# Side-chain recognition between a nanobody and a RidA family protein

The target is a RidA family protein from a Candidatus Bathyarchaeota archaeon.

Target sequence: MRKRYYIRPGMEKYPFSSAVKAGDYIFVSGTAALEDEQGNKLTTVEEQTHEIMRQFRESLDQYGASMDDIVKVSVYIAEQDQWDDMNTVYRSYFGDNLPARVTCVAGLAISGFLVEMDCIAYKP

Starting nanobody, numbered sequentially along the chain: EVQLVESGGGVVQPGGSLRLSCAASGFTSGLDYAYWYRQAAGIERELIASIISRDRTYYVDSVKGRFTISRDNSENTMYLQMNSLRAEDTGLYYCAAFDGAEVKKGIYKLYWGQGTLVTVSS

This is the structural model for those sequences.
């Protein structure tokens, strides 16, 4: 079997997987959060970026992979002035071998989202 | 030359407390973006706490409620108060930081200390 699908608990109603491993590559779906696991509201781009990274790690763990296996990240921020605060948190989660990245300012689908990301990992 | 130097590590019994310090020098702007990482033997270094603009803090679940990050801008020093220590907290603790002036110029270089060892054993 060359494809493995993962749906994070609570996400079963949505029309997409949380992650898919196809061969050696793991595709993690667009991730954004307004609340942490305890239900606390995340109202800054820093807080939302921290929670995105936690969810990336959770999804990668399902495949025995880690943040160091990420090779590509797409980043979408709601406003240009959130760039520095997002980047400082983002940078804190990666070692010296930084993933390829695209970053765009974009309207996000749900009110209150300040940042959304997806990623691709390589785990042979 | 930018430097970060950790201190305060040592040997402590389970349930004990330690306070780590991270002294900064050579930064153009204070410790506006600063972090603690932990590395246990055979495991990748992990972010465990951060303190960023306006003293906003963030903790991973494994330390939340037990560890407190803080900073003293007048001394250019960041701290990690570690309470209720457990054997699994044993590891090398690193501080890391951005220079805020570099961040404002679009430079996201993370500076690292050399680490301070914390051993929790009976």
């Amino acid at each position: 079997m060359r494809k493995r699908y993962y749906i994070r608990p609570g996400m079963e109603k949505y029309p997409f997987s949380s992650a898919v491993k196809a061969g050696d590559y793991i595709f993690v779906s667009g991730t954004a959060a307004l609340e942490d696991e305890q239900g606390n509201k995340l109202t800054t781009v820093e807080e939302q970026t921290h929670e995105i990274m936690r969810q990336f790690r959770e999804s990668l763990d399902q495949y025995g992979a880690s943040m160091d296996d990420i090779v590509k990240v797409s980043v979408y921020i709601a406003e240009q002035d959130q760039w520095d605060d997002m980047n400082t948190v983002y940078r804190s989660y990666f070692g010296d071998n930084l993933p390829a990245r695209v970053t765009c300012v974009a309207g996000l689908a749900i009110s209150g989202f300040l940042v959304e990301m997806d990623c691709i990992a390589y785990k042979p | 030359e930018v430097q970060l130097v950790e201190s305060g590590g040592g040997v402590v019994q389970p349930g004990g407390s330690l306070r780590l310090s991270c002294a900064a020098s050579g930064f153009t702007s204070g410790l506006d973006y600063a972090y603690w990482y932990r590395q246990a033997a055979g495991i990748e270094r992990e972010l465990i706490a951060s303190i960023i603009s306006r003293d906003r803090t963030y903790y991973v679940d494994s330390v939340k409620g037990r560890f407190t990050i803080s900073r003293d801008n007048s001394e250019n020093t960041m701290y990690l108060q570690m309470n209720s220590l457990r054997a699994e907290d044993t590891g090398l603790y690193y501080c890391a930081a951005f220079d805020g002036a570099e961040v404002k110029k679009g430079i996201y270089k993370l500076y690292w200390g050399q680490g301070t060892l914390v051993t929790v054993s009976s």

Nothing here is measured at the bench: the structures and all effects on binding are computed predictions.

## 1. F98Q

F98, in the binder's CDR3, rests against target T88 and R91. With glutamine in its place, the modelled interface improves, and the mutant becomes the incumbent, the design on which further substitutions are made.

Q98 hydrogen-bonds to the backbone of target T88. Nearby, binder Y108 trades contact with T88 for R91, and binder V103 loosens from target D84 and T88. The new bond probably outweighs the lost packing.

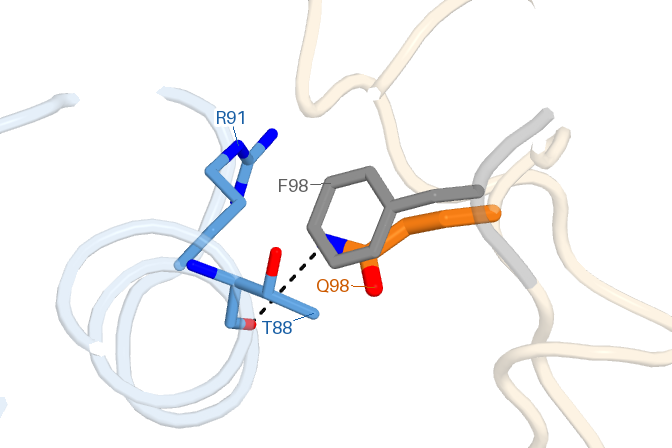
F98Q, with the old side chain in gray, the new one in orange, and target T88 and R91 in blue. These views use one predicted model apiece and draw its polar contacts as dashes; the discussion ignores those that don't recur across predictions.

## 2. Y108T

Y108 in CDR3 hydrogen-bonds to target W83 and D84 and lies against D84, N87 and R91. Predicted affinity is much lower with threonine, and the incumbent stays. The mutant cannot be placed reliably on the target. Threonine keeps a hydroxyl but presumably lacks the reach and broad surface to span these helical residues.

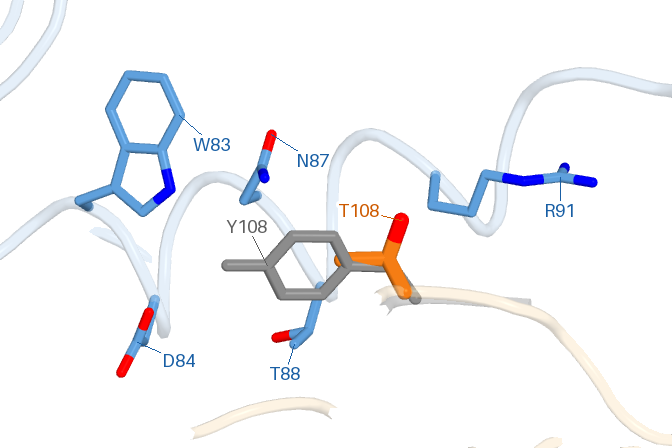
Y108T beside target W83, D84, N87, T88 and R91.

## 3. K109P

K109, next along CDR3, makes no lasting contact with the target. When it becomes proline, the modelled interface deteriorates sharply, and lysine is retained. No dependable binding geometry emerges, and lost lysine contacts cannot explain this. Proline restricts the backbone and removes an amide hydrogen, which may disturb the loop carrying Y108.

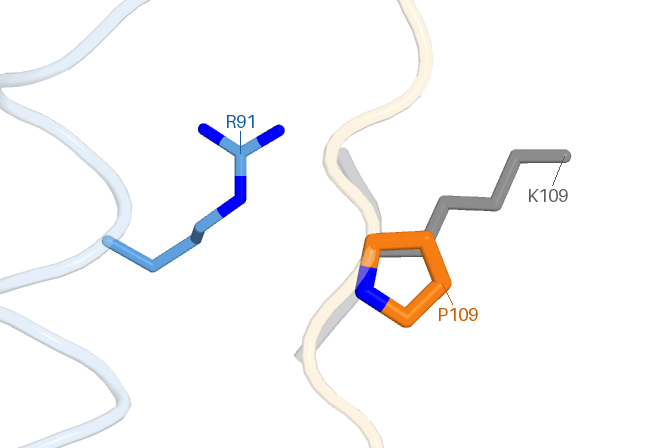
K109P with target R91.

## 4. L110W

Binder L110, also in CDR3, leans on target R91. Tryptophan gives far lower predicted affinity and is not kept. The arrangement of the complex becomes uncertain, possibly because a rigid indole cannot fit where the smaller leucine meets the arginine.

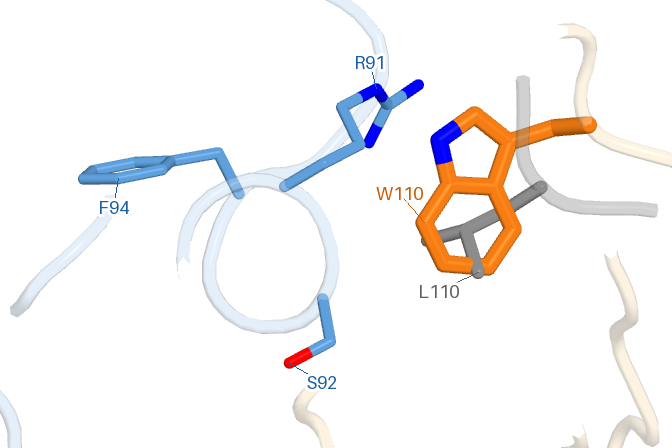
L110W near target R91, S92 and F94.

## 5. V103P

In the incumbent, V103 of CDR3 only grazes target D84 and T88. The modelled interface deteriorates with proline, so valine stays. The mutant has no well-defined position on the target. Since valine's contacts are so light, altered loop shape is a plausible cause.

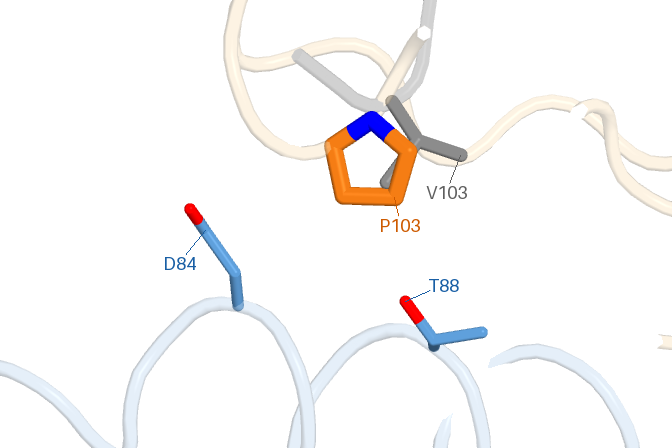
V103P alongside target D84 and T88.

## 6. Q98A

Alanine replaces binder Q98, whose side chain bonds to the backbone of target T88. Predicted affinity is far lower, and the incumbent stands. No trustworthy complex is obtained. A methyl group offers neither glutamine's hydrogen bond nor the packing surface of the original phenylalanine, which probably leaves this site unsupported.

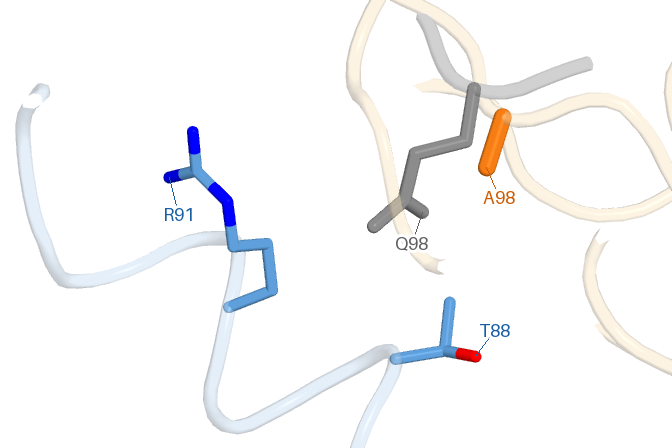
Q98A with target T88 and R91.

## 7. Q98Y

The same glutamine, bonded to target T88, now becomes tyrosine. The modelled interface deteriorates severely, and Q98 remains. The binder's placement is unresolved. Tyrosine can donate a hydrogen bond, but its hydroxyl projects beyond even the original phenylalanine ring and may crowd the target helix.

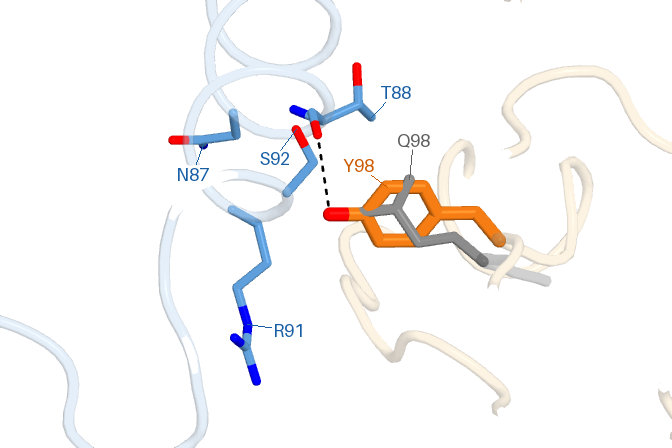
Q98Y beside target N87, T88, R91 and S92.

## 8. V103T

Binder V103, in light contact with target D84 and T88, is exchanged for threonine. Predicted affinity is essentially unchanged, and the incumbent keeps valine.

Threonine skims the same residues. Binder R56 gains a salt bridge to target E47, while hydrogen bonds from binder Y35 to target T88 and from binder E44 to target S66 disappear. The similar size and branching of the two side chains probably explain the tolerance.

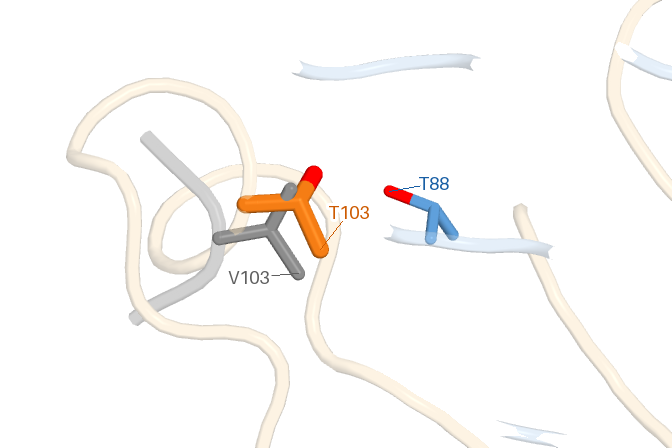
V103T next to target T88.

## 9. I52H

I52, in the binder's CDR2, sits against target E46. Histidine gives higher predicted affinity and joins Q98 in the incumbent.

H52 contacts target V89 instead. In CDR3, Q98 now nestles against target T88, and V103 settles back onto D84 and T88. The flat, moderately sized ring may let the whole binder seat more closely.

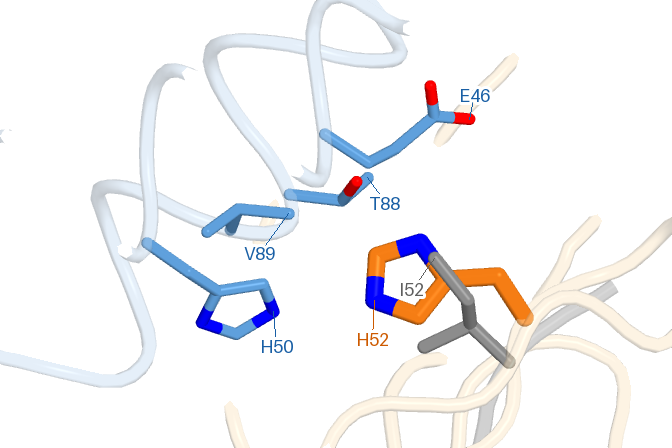
I52H among target E46, H50, T88 and V89.

## 10. Q98E

Binder Q98 now both touches target T88 and bonds to its backbone. On substitution with glutamate, the modelled interface deteriorates greatly, and glutamine is kept.

The prediction settles on no reliable complex. Glutamate has nearly the same shape, but it is charged and cannot donate a hydrogen bond. If the partner is the backbone carbonyl, as is likely in a helix, two acceptors would face each other.

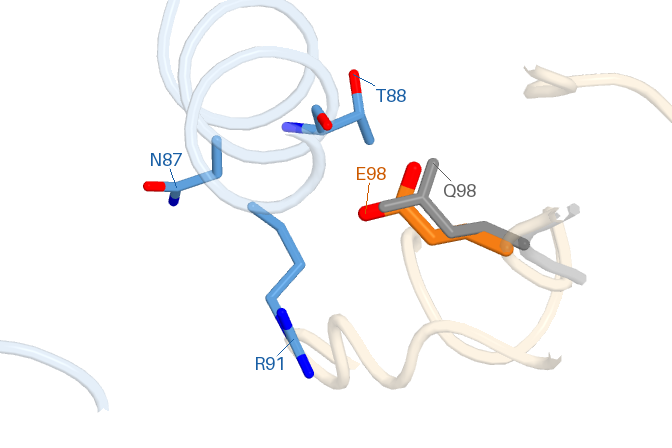
Q98E with target N87, T88 and R91.

## 11. S50D

S50 of CDR2 hydrogen-bonds to target H50. Aspartate leaves predicted affinity about level and is not carried forward. Binder D50 preserves the bond, and binder H52 adds a contact with target T88. One small polar partner for the target histidine seems to serve as well as the other.

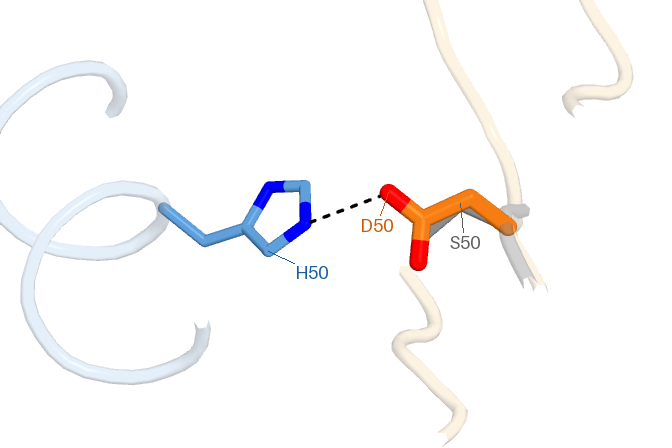
Binder S50D opposite target H50.

## 12. Y35W

Y35 in CDR1 bonds to the backbone of target T88 and lies against S92. With tryptophan, predicted affinity is much lower, so the incumbent is unchanged.

W35 touches target T88, V89 and S92 but makes no backbone bond, and binder Q98 loses its own bond to T88. Binder R56 parts from target T44 and binder V103 from D84, although binder H52 gains a bond to target H50. The broader ring apparently cannot repay the loss of the backbone bonds.

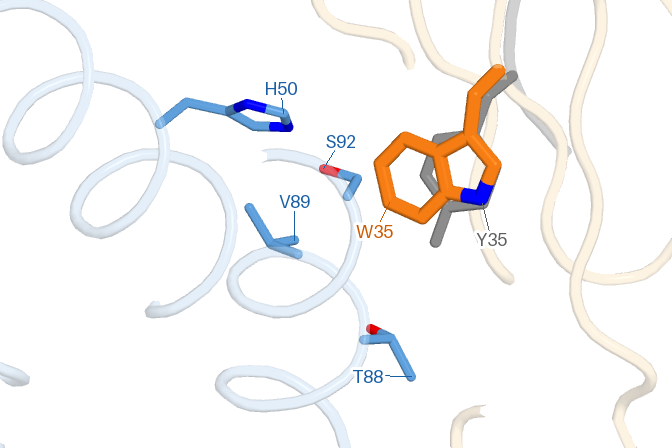
Y35W among target H50, T88, V89 and S92.

## 13. H52W

Tryptophan replaces binder H52, which rests on target V89. The modelled interface deteriorates markedly, and histidine stays.

W52 spreads over target E46, D85, T88 and V89. Meanwhile, binder Y35 loses its bond to the T88 backbone, binder S50 its bond to target H50, and binder R56 its contact with target T44. The indole probably makes room for itself by displacing its neighbours.

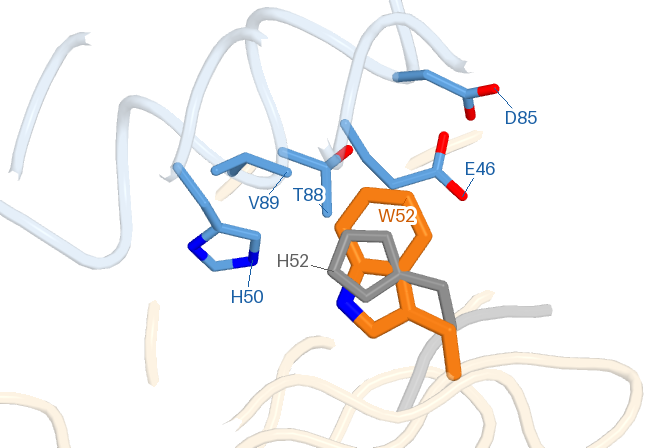
H52W amid target E46, H50, D85, T88 and V89.

## 14. Y58V

Y58 of CDR2 lies against target H50. Valine brings far lower predicted affinity and is set aside.

V58 still touches that histidine, and binder H52 gains a hydrogen bond to it, so the contacts alone do not explain the drop. An aromatic face may cover the imidazole much better than a short, branched side chain can.

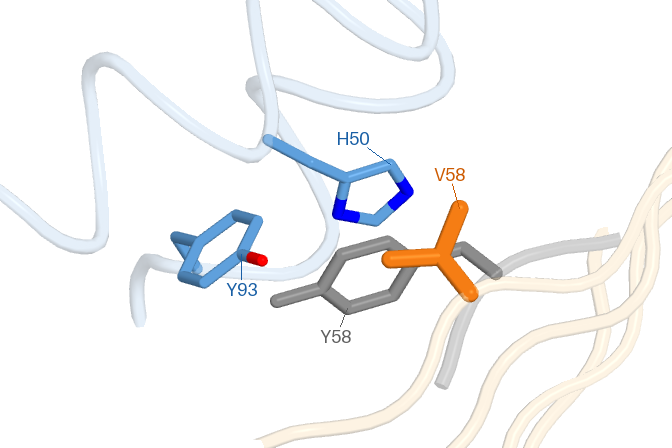
Y58V with target H50 and Y93.

## 15. S50H

Binder S50, the hydrogen-bond partner of target H50, itself becomes histidine. The modelled interface improves, making this mutant the incumbent.

Binder H50 keeps the bond and also packs against the target histidine. Its neighbour H52 gains hydrogen bonds to target E46 and D85 and presses against D85. The benefit plausibly comes from ring contact that serine and aspartate lack, together with a better-positioned H52.

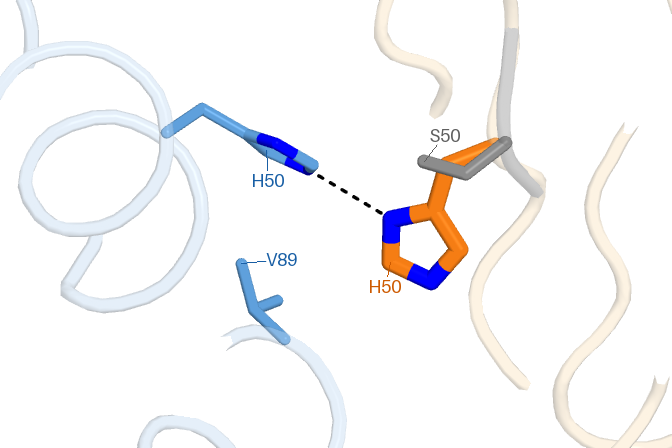
Binder S50H beside target H50 and V89.

## 16. V103Y

Binder V103 is seated on target D84 and T88 in this incumbent. Predicted affinity is much lower for the tyrosine mutant, and valine is retained. No convincing binding mode is found. A site that accepts valine or threonine probably has too little room for a long aromatic side chain.

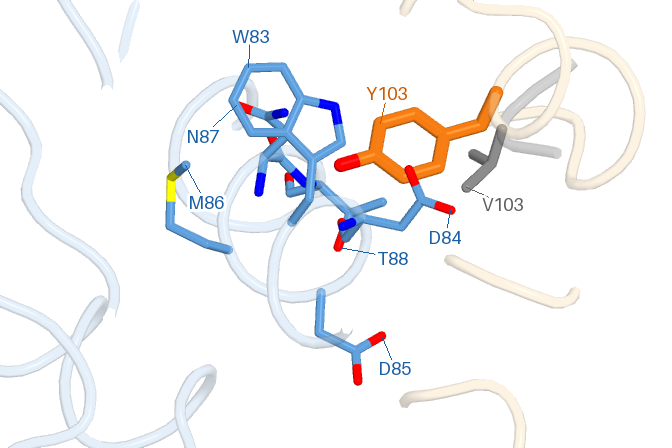
V103Y, superimposed on the earlier design's pose, with target W83 through T88.

## 17. Y35Q

Glutamine replaces binder Y35, which bonds to the target's T88 backbone and contacts S92. The modelled interface deteriorates, and the incumbent holds.

Q35 only brushes S92. Binder H50 picks up contact with target V89 but loses its bond to target H50, and binder H52 loses its bonds to E46 and D85. Glutamine seems too short to reach the backbone. Taken with the tryptophan result, this suggests that the placement of tyrosine's hydroxyl matters.

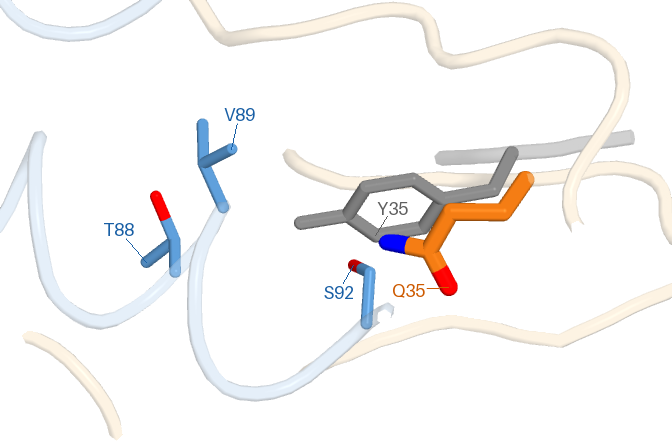
Y35Q near target T88, V89 and S92.

## 18. S53R

S53 in CDR2 has no persistent partner on the target. With arginine, predicted affinity is higher, and the substitution is kept.

R53 forms a salt bridge with target D85. Binder R56 adds packing against target E46, while binder H52 gives up its hydrogen bond to that residue. The long, positive side chain probably helps by reaching a carboxylate beyond serine's range.

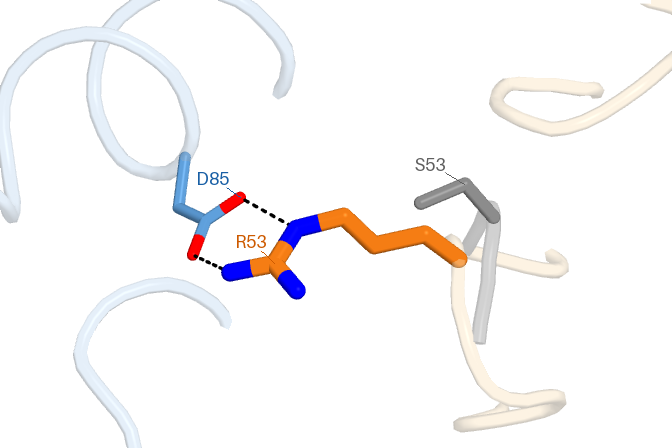
S53R with target D85.

## The resulting design

The best design of the series carries S50H + I52H + S53R + F98Q. Its predicted affinity is far higher than that of the starting nanobody, and its interface is modelled with confidence.

Final sequence: EVQLVESGGGVVQPGGSLRLSCAASGFTSGLDYAYWYRQAAGIERELIAHIHRRDRTYYVDSVKGRFTISRDNSENTMYLQMNSLRAEDTGLYYCAAQDGAEVKKGIYKLYWGQGTLVTVSS

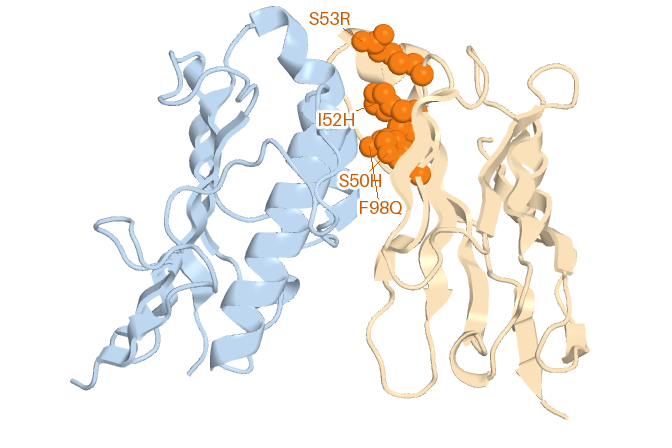
The whole final complex, with the target in pale blue, the binder in pale orange and the side chains that differ from the start as orange spheres.

## What this target wants from a binder

Along the helical target surface from W83 to Y93, the predictions favor precisely placed hydrogen bonds. Binder Y35 and Q98 both engage the T88 backbone, while binder Y108 bonds to W83 and D84. Modest side chains suit the adjoining binder positions: valine or threonine at 103, and leucine at 110.

Around target H50, the favored binder residues are a histidine at 50, which both bonds and packs, and a tyrosine at 58. The target's acidic E46 and D85 are best met by histidine at 52 and arginine at 53. Binder R56 also pairs with E46, although no mutant tests its contribution.

The predictions disfavor added bulk at binder positions 35, 52, 103 and 110, smaller replacements for the tyrosines at 35, 58 and 108, and proline at 103 or 109. At 98, alanine, tyrosine and glutamate all fall far short of glutamine. Extra contact is favored where it leaves the hydrogen bonds to the target's T88 backbone intact.